Client: The target is the ribonuclease P protein component from Candidatus Borkfalkia, possibly just one domain: MYTRLKKNNEFQRLFTRGKKCFSPALIILYMPSDRMRLGVCVSKKHGKSVRRNRIKRLLREAFRRECPLFPRGYSVILIPKQAEEYSLSAFEKSLHSAMTREGLLK

The starting binder is a nanobody: QVKLEESGGGLVQAGGSLRLSCAASGRTDDLVLAGWFRQTPGKERELVAAIDWDDGDTHYADSVKGRFTISRDNAKSTVYLQMNSLKPEDTAVYYCAALDGATGTTYWGPGTQVTVSS

Numbering is sequential along each chain, with no antibody scheme. What is the site like?

Consultant: It pairs a hydrophobic patch, including target F11, F15 and L29, with basic residues such as K45, R52 and K56. Binder L33, F37 and L99 meet the patch, while aspartates in CDR1 and CDR2 form salt bridges. All structures and outcomes here are computed, not measured. Mutations are always the binder's, and the residues they contact are the target's.

Client: L99 rests on F15 and L29, while G101 and G104 graze the area around I27. With L99I+G101I+G104Y, does the binder hold on any differently?

Consultant: Yes, its predicted hold is far weaker. I99 trades L29 for F11 and Q12, I101 reaches C41 and S43, and Y104 lies against F15 and K20. The pose shifts, suggesting that the enlarged CDR3 no longer fits as before.

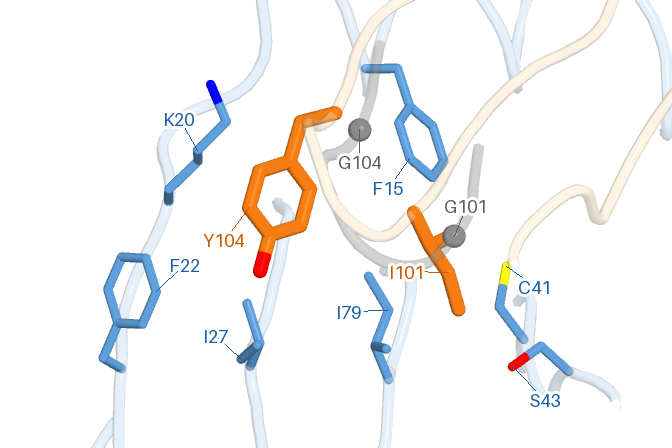
G104Y and G101I near target F15, K20 and I79, with the old binder laid onto the new pose, old side chains gray, new ones orange and target residues blue. Dashes in these pictures mark polar contacts in a single prediction; some don't hold up in repeat predictions, and the text doesn't count them.

Client: D29 lies against K45, D57 pairs with K6, and T106 hydrogen-bonds to the F15 backbone. Should D29S+D57S+T106A be considered a gain-of-binding variant?

Consultant: No, predicted binding falls sharply, and no reliable pose emerges. Removing negative charge and a bonding hydroxyl could each hurt.

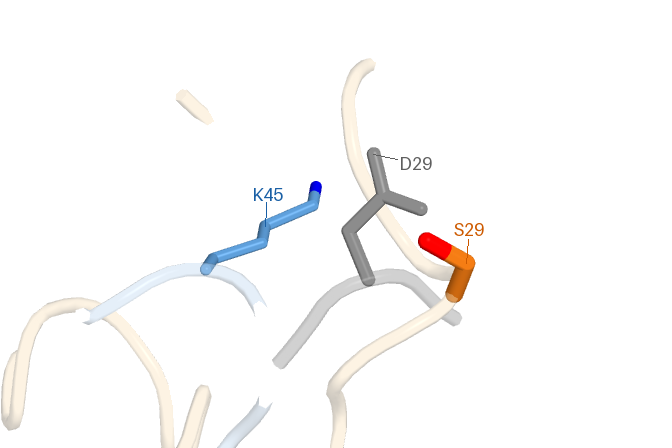
D29S beside target K45.

Client: V32 sits on C41, V42 and S43; A102 and T103 brush I27. Is V32F+A102S+T103N stronger or weaker than the parent sequence?

Consultant: Far weaker in the prediction, with no dependable placement. Phenylalanine may be too large for valine's spot, though its effect isn't isolated.

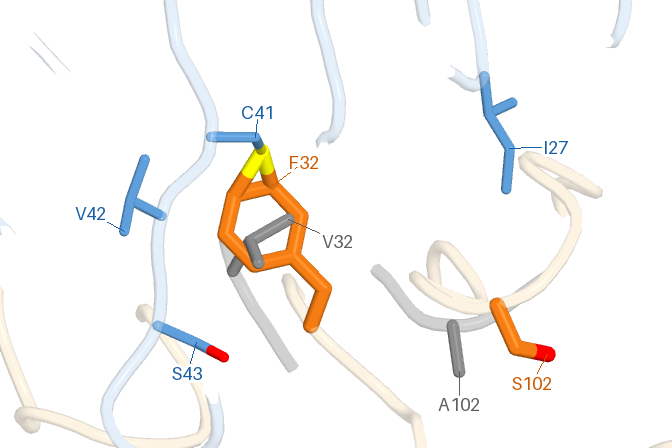
V32F and A102S with target I27, C41, V42 and S43.

Client: A34 and T58 have no steady contacts, and T103 skims K20, F22 and I27. Does A34E+T58A+T103N change the hold?

Consultant: Yes, it is predicted to hold better, and it becomes the parent sequence. The N103 backbone hydrogen-bonds to K20, and binder W53 settles against S43, K44 and R52. E34 and A58 make no steady contact, so any help from them is probably indirect. T103N also appeared in the previous variant, so it cannot guarantee a gain.

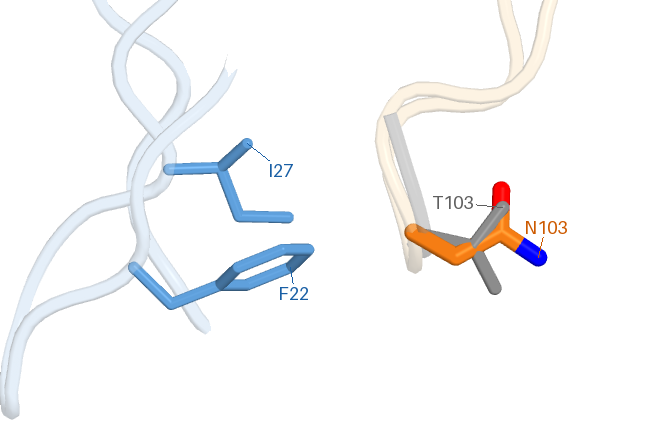
T103N near target F22 and I27.

Client: L33 covers F11 and F15, D54 forms salt bridges with R52 and K56, and G101 grazes I27 and I79. Does L33M+D54N+G101H gain binding?

Consultant: No, the model shows a large loss and an uncertain pose. Asparagine keeps aspartate's shape but lacks the charge for those bridges, which is one plausible cause.

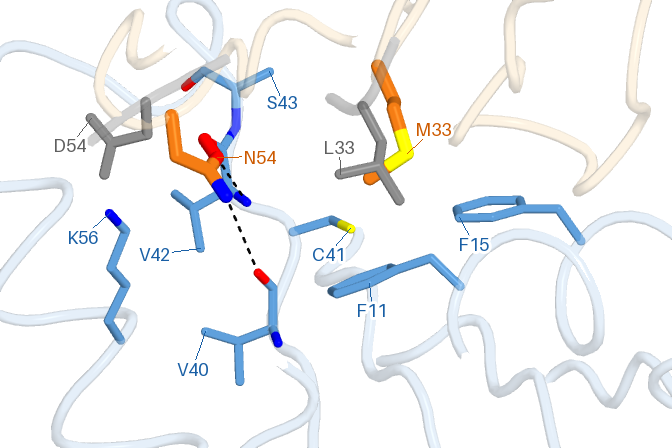
D54N and L33M with target F11, F15, V42 and K56.

Client: V32 now also touches I79, D54 has its bridges, and N103 its backbone bond to K20. Is V32F+D54V+N103T stronger or weaker?

Consultant: Much weaker, as modelled, and it finds no convincing pose. Valine cannot pair with the basic residues, and phenylalanine may again crowd position 32.

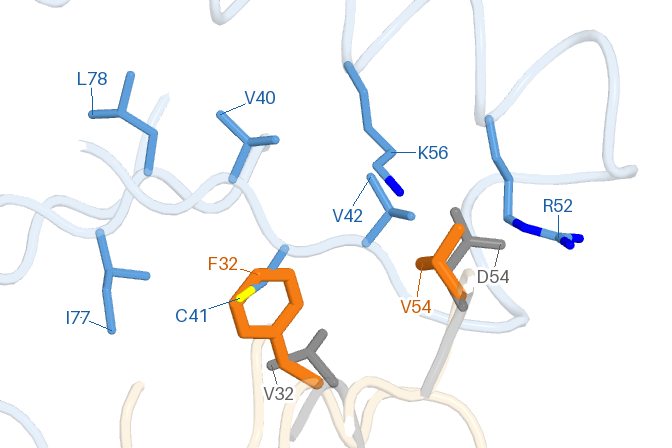
V32F and D54V near target C41, R52 and K56, with the variant laid onto the earlier design's pose.

Client: W53 lies on S43, K44 and R52, D54 pairs with R52 and K56, and T106 bonds to F15. Does W53L+D54W+T106W hold any differently?

Consultant: Yes, it is expected to lose much of its hold. L53 has no steady contact, and W54 takes over the old tryptophan's partners, adding a backbone bond to R52. W106 touches F15 without the hydrogen bond. Binder D52 picks up K56, but these replacements apparently don't repay the lost interactions.

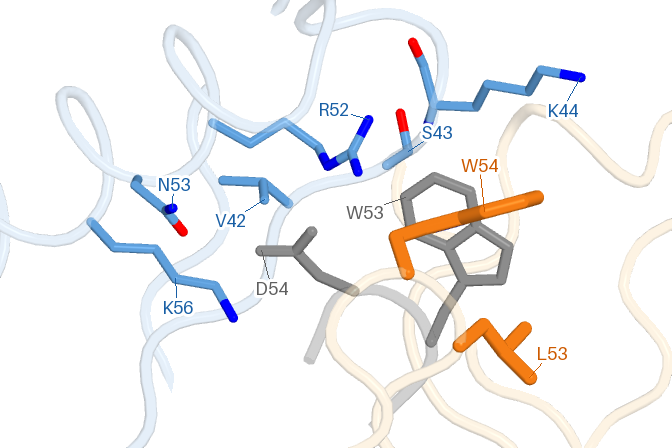
D54W and W53L with target S43, K44, R52 and K56.

Client: D30 pairs with K45, W53 leans on S43, K44 and R52, and G101 hardly meets the target. Is D30E+W53N+G101L a gain-of-binding variant?

Consultant: No, predicted binding drops, though less steeply. E30 keeps the bridge and L101 packs against C41, V42, S43 and I79. However, N53 loses contact, and binder D29 loses its backbone bonds to S43 and K44. The leucine may be displacing CDR1.

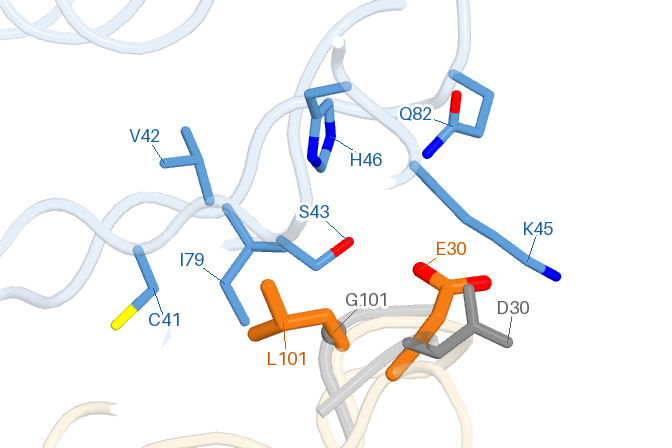
G101L and D30E with target C41, S43, K45 and I79.

Client: N103 bonds to K20, while G101 and G104 lightly touch I27 and nearby residues. Is G101S+N103D+G104H the stronger or the weaker binder?

Consultant: The weaker by far, computationally. S101 makes only glancing contact, D103 loses the K20 bond, and H104 presses on K20 and I27. Binder L99 comes off L29, so CDR3 may need its glycines to sit closely.

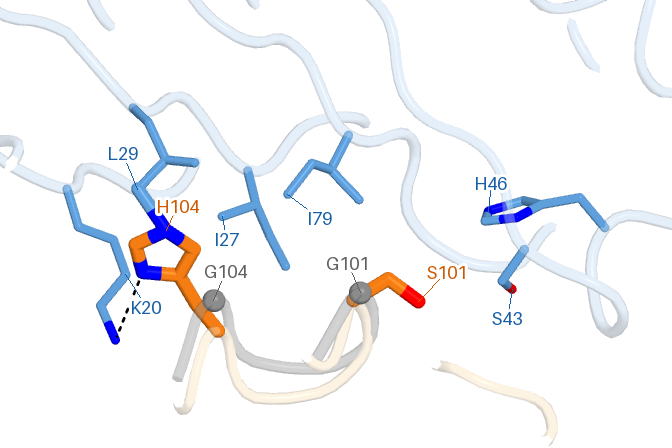
G104H and G101S with target K20, I27, L29 and I79.

Client: W53 and D54 share R52, and N103 bonds to K20. Does swapping in W53M+D54F+N103T alter the hold?

Consultant: Yes, the predicted hold is far poorer, with no settled pose. Hydrophobic replacements probably cannot reproduce a broad ring beside a negative charge.

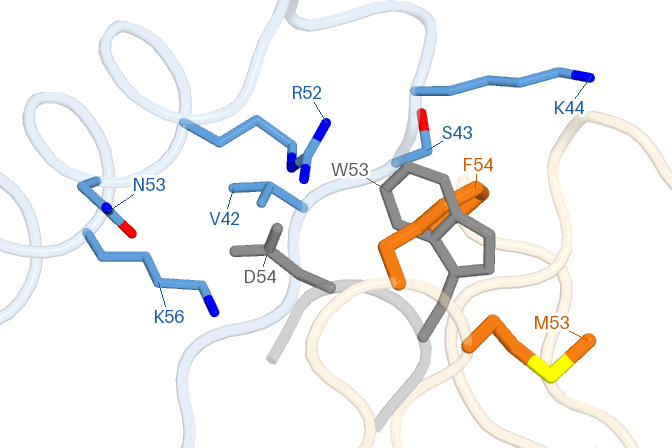
D54F and W53M with target K44, R52 and K56.

Client: D29 now bonds to S43 and K44 and packs against K45. D55 pairs with K56, and G101 skims I79. Does D29Q+D55E+G101Y gain binding?

Consultant: No, it loses heavily in the prediction, and its placement is unclear. D55E keeps its charge, so I suspect the neutral, longer Q29 or the bulky Y101 more.

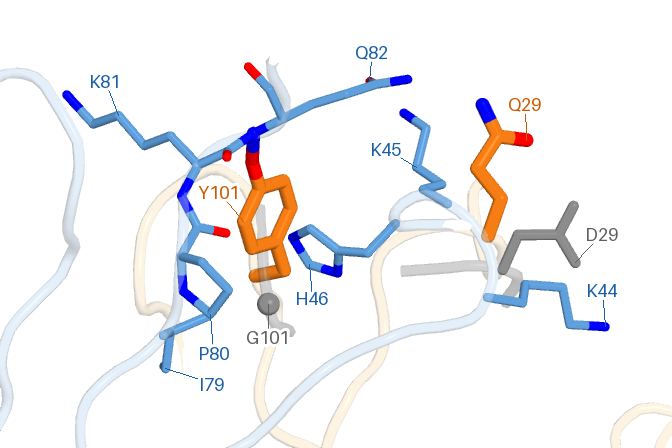
G101Y and D29Q with target K44, K45 and I79.

Client: V32 nestles against C41, V42, S43 and I79, W53 rests on S43, K44 and R52, and A98 brushes F15. Is V32D+W53Y+A98I stronger or weaker?

Consultant: It is modelled as far weaker, without a trustworthy pose. A charge among largely nonpolar neighbors is likely costly, even on a basic target.

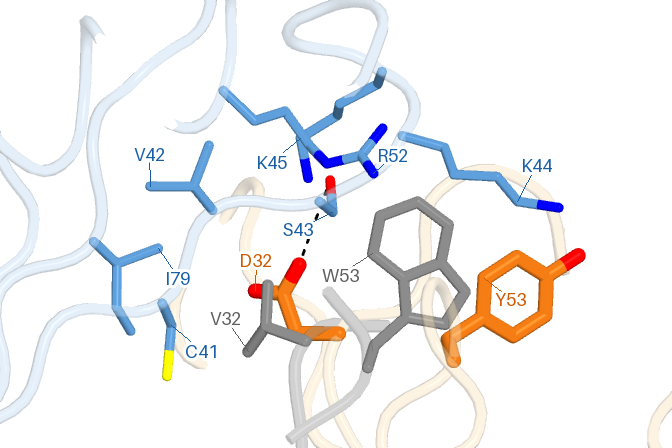
V32D and W53Y with target C41, V42, K44 and R52.

Client: D30 pairs with K45, L31 grazes V42 and S43, and D55 pairs with K56. Does D30N+L31K+D55S hold on differently?

Consultant: Yes, the predicted hold improves, and this becomes the parent sequence. N30 and K31 touch only lightly, and S55 has no steady partner. Binder D29 takes over the K45 bridge while D54 still serves K56. The removed charges may have been redundant, but the contacts don't fully explain the gain.

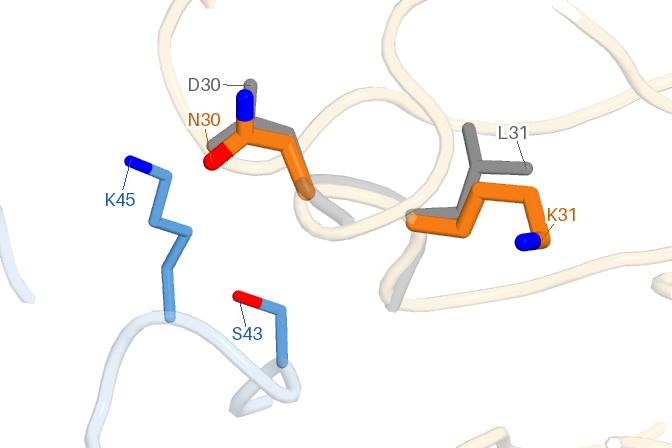
D30N and L31K near target S43 and K45.

Client: D29 grips the stretch from S43 to K45, H59 touches F11, and L99 covers F15 and L29. Should D29A+H59T+L99F count as gaining binding?

Consultant: No, computed binding falls a long way, and no pose is credible. Alanine removes the remaining bridge to K45, and the other mutations may disturb the hydrophobic packing.

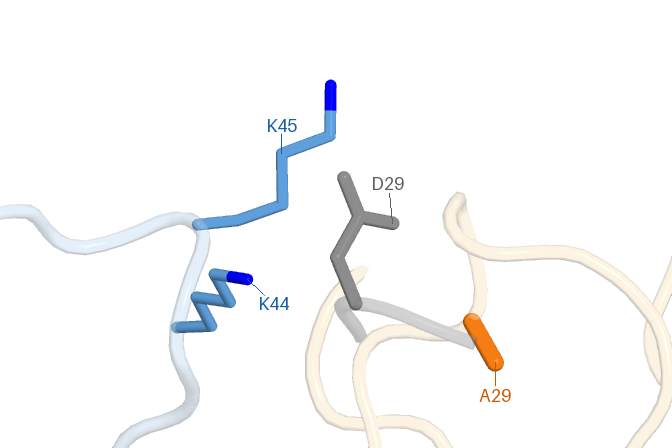
D29A beside target K44 and K45, with the variant laid onto the earlier design's pose.

Client: D54 pairs with R52 and K56, D57 now pairs with R4, and G101 skims I27 and I79. Is D54T+D57E+G101Y stronger or weaker?

Consultant: Predicted to be far weaker, with the pose unresolved. With D55 already gone, D54T probably leaves K56 without an acidic partner, and Y101 adds bulk.

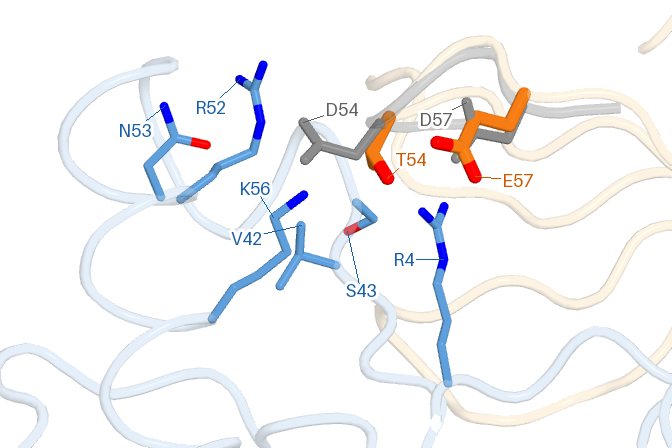
D54T and D57E near target R4, R52 and K56, with the variant laid onto the earlier design's pose.

Client: N30 lightly touches S43 and K45, while E34 and A98 graze F15. Does N30D+E34H+A98I make a difference to the hold?

Consultant: Yes, the model has it holding far less well, in no definite pose. Such faint contacts explain little, though I98 could crowd F15.

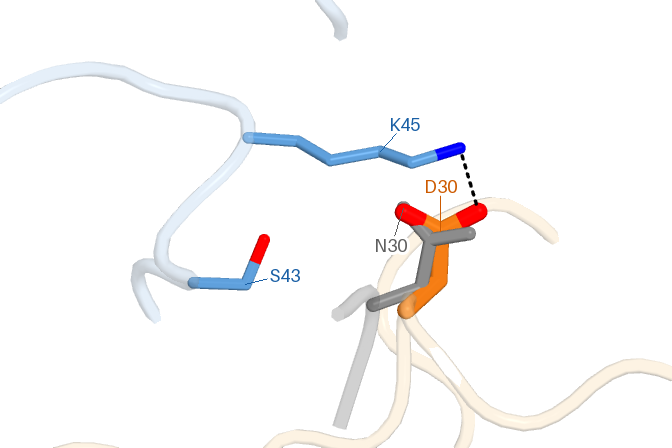
N30D near target S43 and K45.

Client: L33 packs against F11, F15 and C41, while N30 brushes K45 and E34 brushes F15. Is N30D+L33M+E34L a gain-of-binding variant?

Consultant: No, a large loss is predicted. D30 regains the K45 bridge, but M33 loses C41 and L34 has no steady contact. Binder D29 loses its K44 packing and its backbone bond to K45, suggesting that CDR1's fit matters more than an extra bridge.

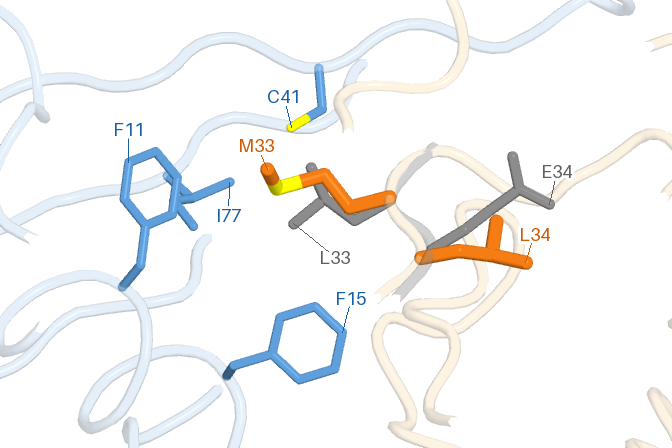
L33M and E34L with target F11, F15 and C41.

Client: E34 grazes F15, N103 now only skims K20, F22 and I27, and T106 bonds to the F15 backbone. Is E34A+N103T+T106A stronger or weaker?

Consultant: Much weaker by prediction, and it cannot be placed with confidence. It undoes two mutations carried forward earlier and removes the hydroxyl at 106, and any of these could contribute.

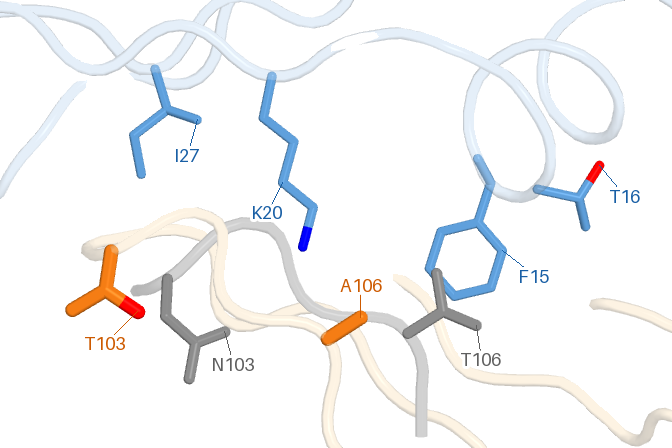
T106A and N103T with target F15, T16, K20 and I27.

Client: L33 sits on F11, F15 and C41, E34 brushes F15, and D52 just reaches V40 and C41. Does L33P+E34I+D52Y hold any differently?

Consultant: Yes, its expected hold is far worse, with no clear pose. Proline may distort CDR1 and give up leucine's packing, and tyrosine may not fit at 52.

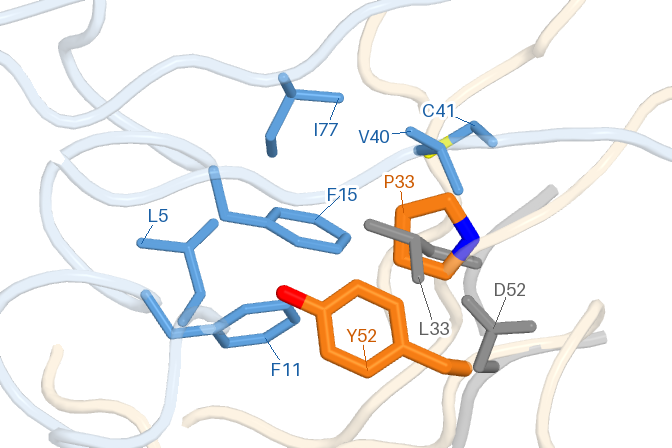
L33P and D52Y with target F11, F15, V40 and C41.

Client: Which design comes out best overall?

Consultant: The one carrying D30N+L31K+A34E+D55S+T58A+T103N. It is predicted to bind far better than the start, with a confidently modelled interface: QVKLEESGGGLVQAGGSLRLSCAASGRTDNKVLEGWFRQTPGKERELVAAIDWDSGDAHYADSVKGRFTISRDNAKSTVYLQMNSLKPEDTAVYYCAALDGANGTTYWGPGTQVTVSS

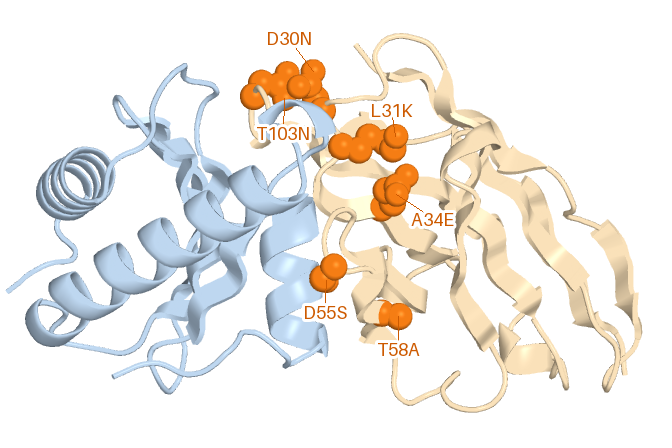
The whole final complex, with the target pale blue, the binder pale orange and side chains that differ from the start as orange spheres.

Client: So what does this target want from a binder?

Consultant: The predictions favor hydrophobic cover for target F11 and F15, supplied by binder L33, F37, A50, H59 and L99, with compact V32 against target C41 to S43. They favor well-placed acids: binder D29 at target K45, backed by backbone bonds, D54 at R52 and K56, and D57 at R4. Binder W53 lays a broad ring on target S43, K44 and R52, and T106 offers a hydroxyl to the F15 backbone.

They disfavor neutralizing binder 29 or 54, putting bulk or charge at 32, replacing L33 or W53, and enlarging G101 or G104. Acids at binder 30 and 55 appear dispensable. Since mutations always come in groups, each preference is an inference, but the pattern favors preserving the fit over adding contacts or charge.